# Swapping residues in a nanobody against dCMP deaminase

Target, dCMP deaminase: MSIRTSSKSLVSIATFKENNMCESCYHGPIPPTTEVKEETGGNRIVIKAGMIQEAFVPNEGLYAILDPLAKYKKNAETYLKVANQFAQLSKYDGTKVGCVIVKEGNMISHGINGYPKAVNDHIVNQMSREDRLDLAIHAEENALLKLMETGQKPAGSVAYVTHHPCIKCAARLYTAGIYVVVMPKQDEMFMEAWIRPKLEIYERLNMMHFIELDWKL

Starting nanobody: QVQLVESGGGLVQAGGSLRLSCAASGFTVSKLIMAWYRQAPGKEREWVAAITTGGGTTRYADSVKGRFTISRDNAKNTVYLQMNSLKPEDTAVYYCNVVEIYQGRIEKQYWGQGTQVTVSA

Folding the sequences together gives this model.
């Protein structure tokens, strides 16, 4: 993941490549006006392009300034491993997908792509491939539907998904108040050819953060 | 049954051109990504170019932008890679890749056997 300065908003904080806390997260320079000085219990930071001119930042707060998405990456590998274990239970005969929804450090839901409960293995085996594909429900959708059963509110949650959500699932997550999606390393060709071209409106309107880790399941 | 038949590889001098073809058949979904990958000796396979069905989006790896052009037959059964201004570093086995897309996700992938492209200095 890269954090870059932009003319659209406040200057985003970037990590130095040589002192990078996540070697795979950012590969560009920080803005020239950002200074970091180590002090007991934290760091002193000067940010000229942002709103803070000078501040003392405890060590954990430094990650939030250098990488404002870092809080969503905390424990992400564990959540994604859990999502992947759920995905292994999928009876879907294509790509097996898992999703977990986390709110304030608690897993409040999970979802697996597959067929409605009444559609058992015997029925699936009798259906054409085309009919099975039309009946399949995405992991993200099932995770949201499970919240309807439990009555828990998804707003302010983070979705950890084994695969990049399709554009419709992204819109559903947004509508439910989930604005952050975290996923492991995705296939570059698929991301460039299919996903990123369809994300232009999400980026223009700053609707969501899609965080692709430089870590593979 | 899905079939991919590649052709067009060969030996060419630096600065020259080649056109790769991949005839694809047997798919049961209408949304496809058709792509080319390459693998040079001692390197990992890397994506080169992709085109979506329906006359859609084309995308290229940075290393080939402006030199390579991916295109598709109007009948939607053959994908081409026009490689111009070839360099010795383009030497690799080139693989045709077809990806079936359903409900916005990769459903299944298919690979060709590969065709050798060698660019001499």
């Amino acid at each position: 993941m890269s954090i870059r300065t932009s003319s659209k908003s406040l200057v985003s904080i970037a990590t130095f490549k040589e002192n990078n806390m996540c070697e795979s997260c950012y590969h560009g320079p920080i803005p020239p006006t950002t200074e970091v000085k180590e002090e007991t219990g934290g760091n002193r930071i000067v940010i000229k392009a942002g709103m803070i001119q000078e501040a003392f930042v405890p060590n954990e707060g430094l990650y939030a300034i250098l990488d404002p998405l870092a809080k969503y990456k905390k424990n992400a590998e564990t959540y994604l491993k859990v999502a992947n274990q759920f995905a292994q239970l999928s009876k879907y005969d294509g790509t097996k997908v898992g999703c977990v929804i986390v709110k304030e450090g608690n897993m409040i839901s999970h979802g697996i792509n597959g067929y409605p409960k009444a559609v058992n293995d015997h029925i699936v085996n009798q259906m054409s491939r085309e009919d099975r594909l039309d009946l399949a429900i995405h992991a993200e959708e099932n995770a949201l539907l499970k919240l309807m059963e439990t009555g828990q509110k998804p707003a302010g949650s983070v979705a950890y998904v084994t695969h990049h959500p399709c554009i419709k699932c992204a819109a559903r997550l947004y509508t439910a108040g989930i604005y952050v999606v975290v996923m492991p390393k995705q296939d570059e060709m698929f991301m460039e050819a299919w996903i990123r071209p369809k994300l232009e409106i999400y980026e223009r309107l700053n609707m969501m953060h899609f965080i692709e880790l430089d870590w593979k399941l | 049954q899905v079939q991919l038949v590649e052709s067009g590889g060969g030996l060419v001098q630096a600065g020259g051109s080649l056109r790769l073809s991949c005839a694809a058949s047997g798919f049961t979904v209408s949304k496809l990504i058709m792509a080319w990958y390459r693998q040079a000796p001692g390197k990992e396979r890397e994506w080169v170019a992709a085109i979506t069905t329906g006359g859609g989006t084309t995308r290229y790896a940075d290393s080939v932008k402006g030199r390579f052009t991916i295109s598709r037959d109007n009948a939607k059964n053959t994908v081409y890679l026009q490689m111009n201004s070839l360099k010795p570093e383009d030497t690799a086995v080139y693989y045709c890749n077809v990806v079936e897309i359903y409900q916005g996700r990769i459903e299944k992938q298919y690979w060709g056997q590969g065709t050798q492209v060698t660019v001499s200095a």

The target site includes a largely hydrophobic helical patch (M189, F190, A193, W194), a more charged helix (R129, L133, D134) and loops carrying Y92, D93 and T95. Numbering runs sequentially along each chain, not by an antibody scheme. All structures and rankings here are predictions, not laboratory measurements.

Each mutant makes swaps in the template, the best binder so far. Swapped residues belong to the binder, and the partners they touch belong to the target.

## Mutant 1

Problem: The swaps are K to I at position 31, I to V at position 101 and G to D at position 104. K31 touches W194, I101 touches F190 and W194, and G104 grazes that patch. What happens?

Solution: The ranking holds about level, so the template stays. V101 keeps both partners, I31 has no steady one, and D104 gains hydrogen bonds and a salt bridge to K198. Gains and losses may cancel.

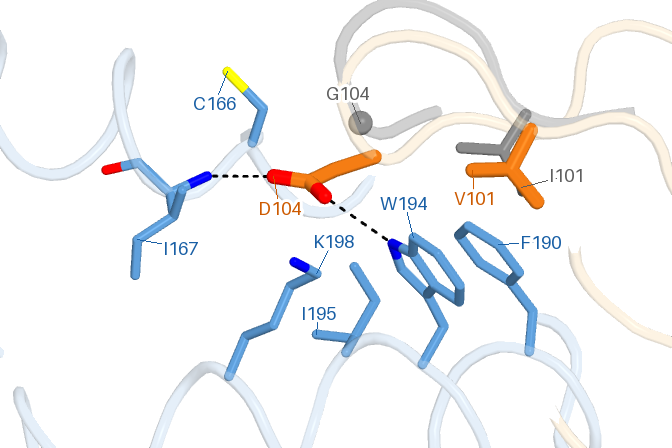
Swaps at 101 and 104 near target F190, W194 and K198, with old side chains gray, new ones orange and target residues blue. The close-ups each come from a single predicted structure, whose polar contacts are dashed; the description keeps to bonds found in a majority of the models.

## Mutant 2

Problem: In CDR2, T52 touches W194 and R59 hydrogen-bonds to the E192 backbone, while K108 in CDR3 lacks a steady partner. What follows from T to I at position 52, R to S at position 59 and K to R at position 108?

Solution: This mutant ranks higher and becomes the template. I52 and S59 preserve the old contacts, and R108 forms a salt bridge with D93. That bridge may help, as may a more hydrophobic neighbor for W194.

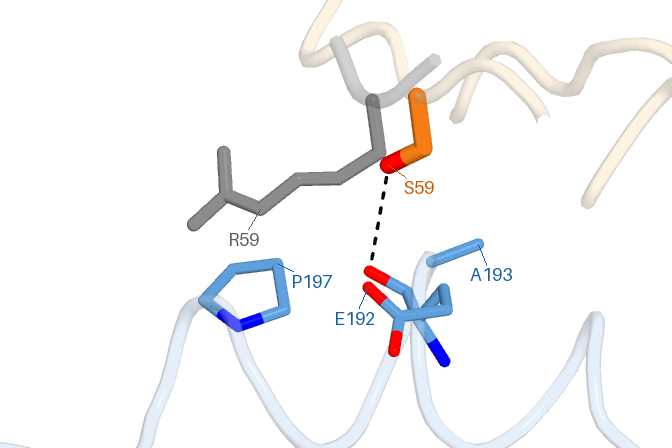
R to S at position 59, beside target E192 and A193.

## Mutant 3

Problem: T28 hydrogen-bonds to R129, while E107 hydrogen-bonds to Y92 and lies against L133. How do T to Q at position 28 and E to I at position 107 fare?

Solution: They rank far lower, with no reliable binding arrangement predicted. Isoleucine's side chain cannot hydrogen-bond to Y92, a plausible cause, though neither swap is isolated.

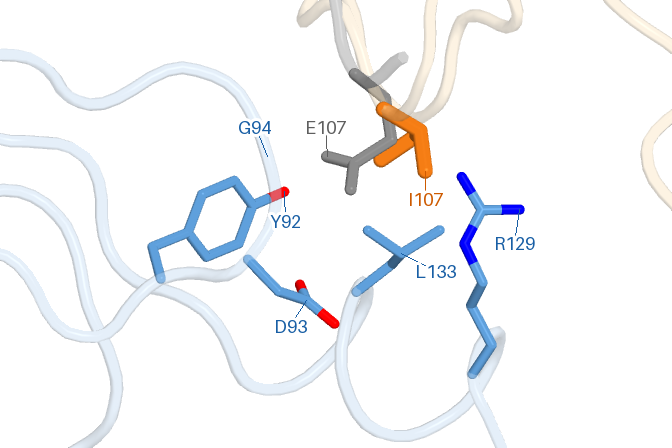
E to I at position 107, overlaid on the template's pose near target Y92 and L133.

## Mutant 4

Problem: Take T to D at position 57 and E to H at position 100. T57 rests on P197, and E100 forms a salt bridge with R129. Where does this rank?

Solution: Far lower, and its placement is uncertain. Removing R129's acidic partner may be costly, as may putting charge beside P197.

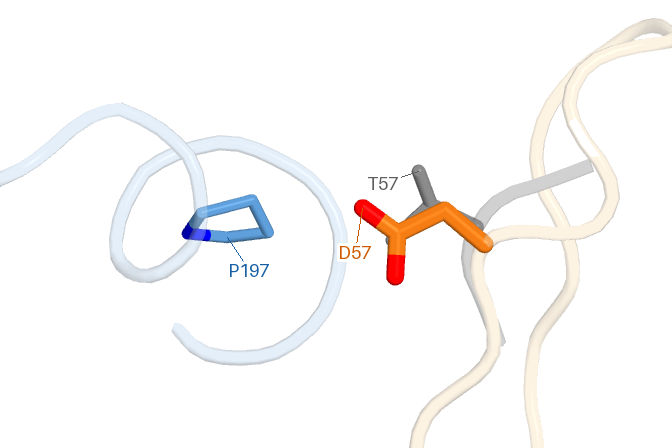
T to D at position 57, overlaid on the template's pose near target P197.

## Mutant 5

Problem: T28 hydrogen-bonds to R129 and S59 to E192, while G104 skims C166 and W194. What about T to H at position 28, S to P at position 59 and G to A at position 104?

Solution: The mutant ranks lower. Both hydrogen bonds disappear, although P59 and A104 make packing contacts. The weakened R129 contact or reduced backbone freedom could be responsible.

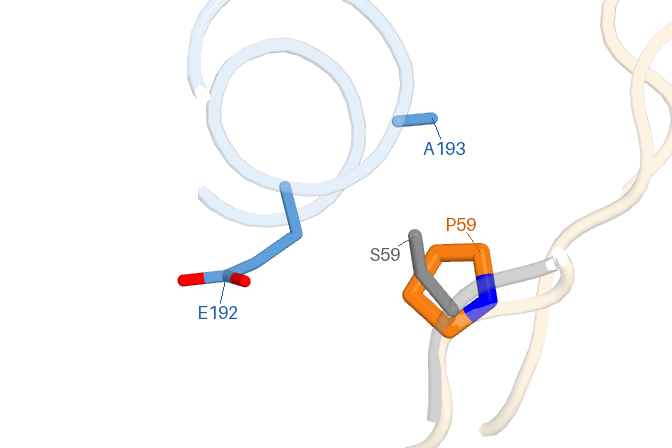
S to P at position 59, beside target E192 and A193.

## Mutant 6

Problem: T28 bonds to R129, and V99 touches M189. Do T to S at position 28 and V to I at position 99 matter?

Solution: Together they rank lower. Both contacts survive, so the contacts offer no clear explanation.

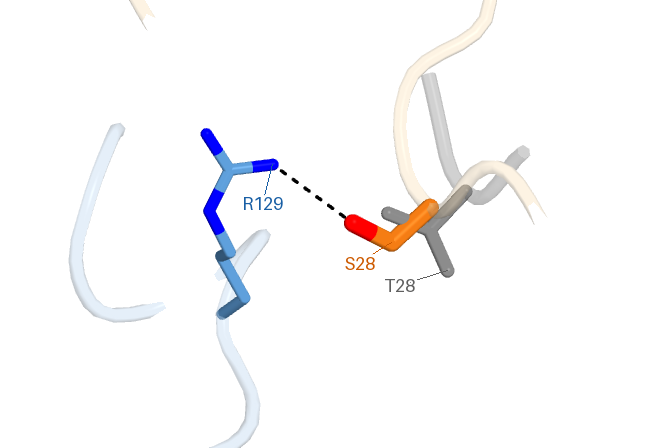
T to S at position 28, beside target R129.

## Mutant 7

Problem: K31 leans on W194, which G104 only brushes. What comes of K to S at position 31 and G to Y at position 104?

Solution: The pair ranks far lower. Y104 reaches C166, I167, W194 and K198, but S31 lets go of W194 and binder R105 loses target V97. The bulky ring may disturb how CDR3 sits.

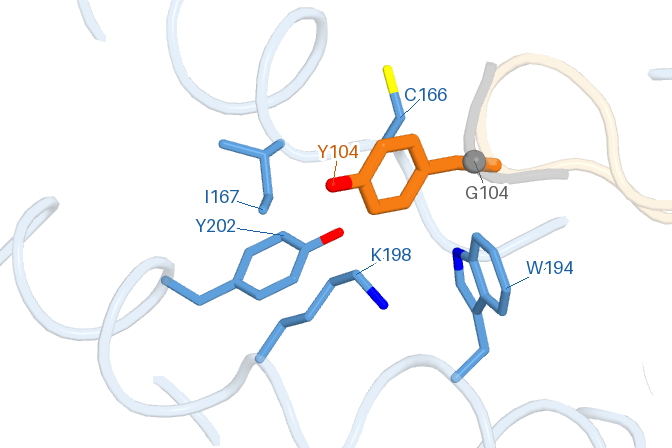
G to Y at position 104, among target C166, I167, W194 and K198.

## Mutant 8

Problem: Consider Y to T at position 102 and R to I at position 108. Y102 touches L133 and hydrogen-bonds to D134, while R108 pairs with D93. How does the ranking respond?

Solution: It moves lower. T102 retains only L133, and I108 only R129. Losing polar links to these two target aspartates is a likely cost.

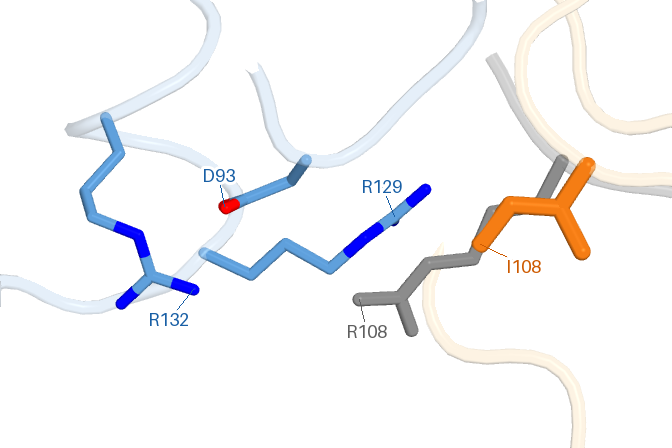
R to I at position 108, near target D93, R129 and R132.

## Mutant 9

Problem: S59 bonds to the E192 backbone, and R108 pairs with D93. What if S to R at position 59 and R to K at position 108 restore the starting residues?

Solution: The mutant ranks lower, and both links vanish. I52 is still present, so at least one of the other swaps in mutant 2 appears to contribute.

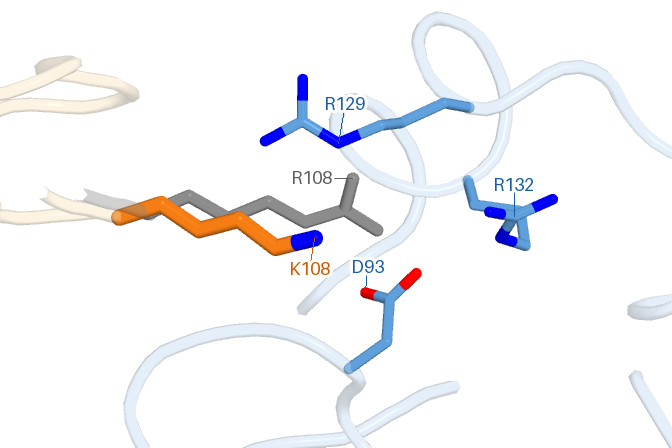
R to K at position 108, near target D93, R129 and R132.

## Mutant 10

Problem: I101 covers F190 and W194, while I106 touches F190 and bonds through its backbone to T95. How do I to D at position 101 and I to L at position 106 compare?

Solution: They rank far lower. L106 keeps its contacts, but D101 loses F190 despite hydrogen-bonding to W194, and binder I33 and I52 lose W194. Charge probably suits this hydrophobic spot poorly.

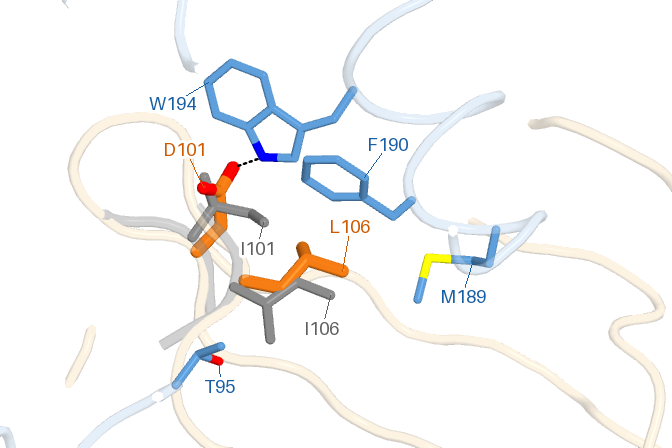
Swaps at 101 and 106, near target T95, F190 and W194.

## Mutant 11

Problem: V29 grazes R129 and L133, K31 touches W194, and G54 has no steady partner. What do V to L at position 29, K to I at position 31 and G to S at position 54 do?

Solution: The result ranks higher and is the new template. I31 sits against W194, L29 brushes E130, and S54 remains unengaged. Isoleucine may suit the tryptophan here, although it made no steady contact in mutant 1, so credit is uncertain.

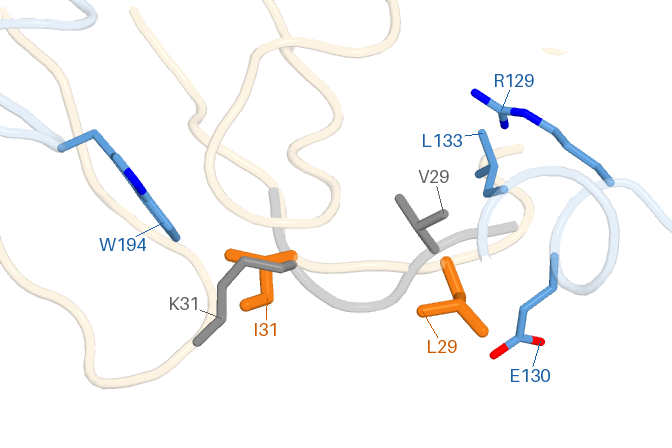
Swaps at 29 and 31, near target E130, L133 and W194.

## Mutant 12

Problem: S59 hydrogen-bonds to E192, and V99 touches M189. Where do S to V at position 59 and V to A at position 99 lead?

Solution: To a higher rank, so both swaps enter the template. V59 lies against E192 and A193 without the hydrogen bond, and A99 eases off M189. Binder I33 and I52 gain target A193, and binder Y37 bonds to D187, suggesting a better overall fit.

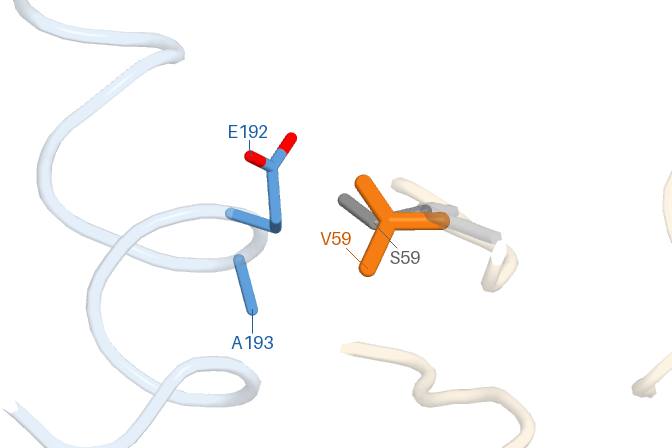
S to V at position 59, beside target E192 and A193.

## Mutant 13

Problem: L29 now touches R129, E130 and L133, N97 grazes M189, and E107 bonds to Y92 and T95. What follows from L to A at position 29, N to D at position 97 and E to L at position 107?

Solution: This ranks far lower, with no dependable pose. As in mutant 3, a hydrophobic residue replaces E107, making that swap a suspect.

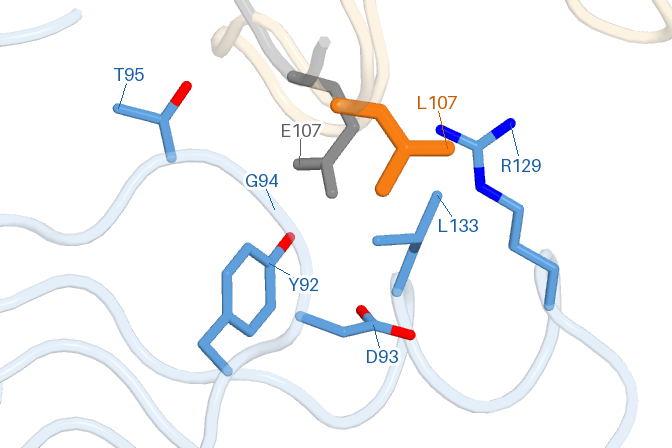
E to L at position 107, overlaid on the template's pose near target Y92 and T95.

## Mutant 14

Problem: L29 lies along the R129 helix, and I101 covers F190 and W194. How do L to Y at position 29 and I to L at position 101 fare?

Solution: They rank lower. L101 keeps both partners, but Y29 finds no steady one and binder T28 loses R129. Tyrosine may be too large here.

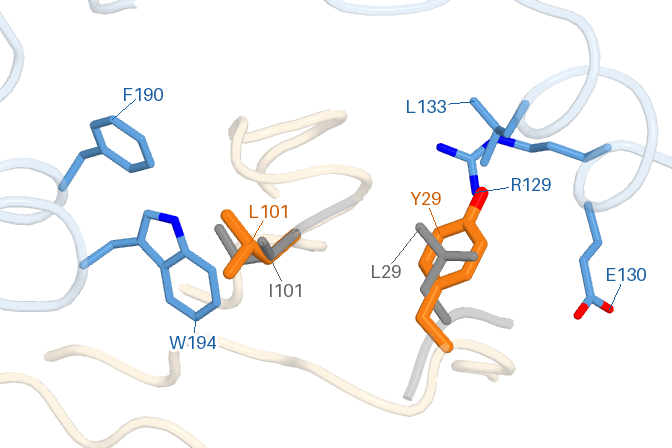
Swaps at 29 and 101, near target R129, L133, F190 and W194.

## Mutant 15

Problem: A35 brushes M189, Y102 bonds to D134, and E107 to Y92. What about A to M at position 35, Y to F at position 102 and E to W at position 107?

Solution: The mutant ranks far lower and cannot be placed confidently. Losing the tyrosine hydroxyl and glutamate carboxylate could explain this, as could added bulk.

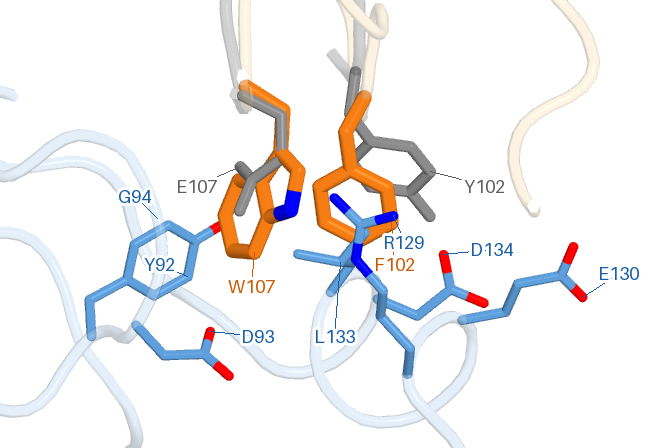
Swaps at 102 and 107, overlaid on the template's pose near target Y92, L133 and D134.

## Mutant 16

Problem: N97, G104 and Y110 lightly touch M189, W194 and R129, respectively. What results from N to W at position 97, G to L at position 104 and Y to F at position 110?

Solution: A far lower rank, without a trustworthy pose. Light contact may not mean there is room for large hydrophobic side chains.

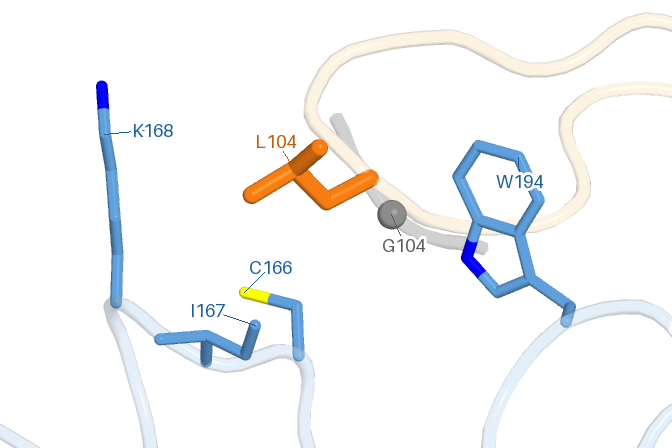
G to L at position 104, near target C166, I167 and W194.

## What the target wants

Mutant 12 is the best overall. It carries the swaps of mutants 2, 11 and 12, ranks far higher than the start and has a confidently predicted interface.

Final nanobody: QVQLVESGGGLVQAGGSLRLSCAASGFTLSILIMAWYRQAPGKEREWVAAIITSGGTTVYADSVKGRFTISRDNAKNTVYLQMNSLKPEDTAVYYCNVAEIYQGRIERQYWGQGTQVTVSA

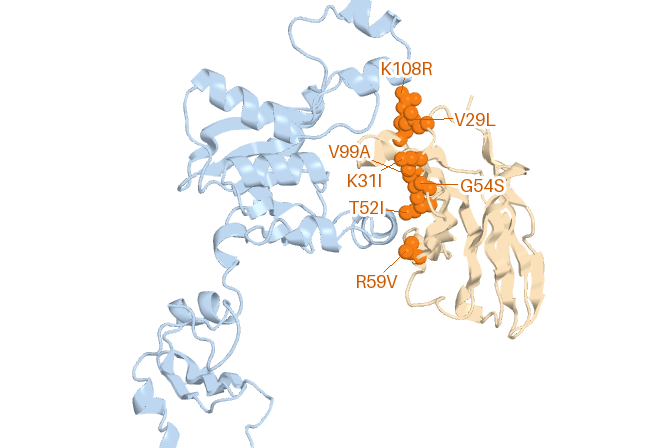
The final complex, with the target pale blue, the binder pale orange and changed side chains as orange spheres.

The predictions favor aliphatic binder residues (I31, I33, I52, V59, I101, I106) over the target helix spanning M189 to W194, with small A99 nearby and L29 against the R129 helix. They also favor polar binder-to-target pairs: T28 and E100 with R129, Y102 with D134, R105 with E140, E107 with Y92, and R108 with D93.

Because swaps come in groups, single-position lessons remain inferences. The predictions argue against hydrophobic replacements for binder E107, charge at 101, large hydrophobic groups at 104 and loss of the salt bridges at 100 and 108.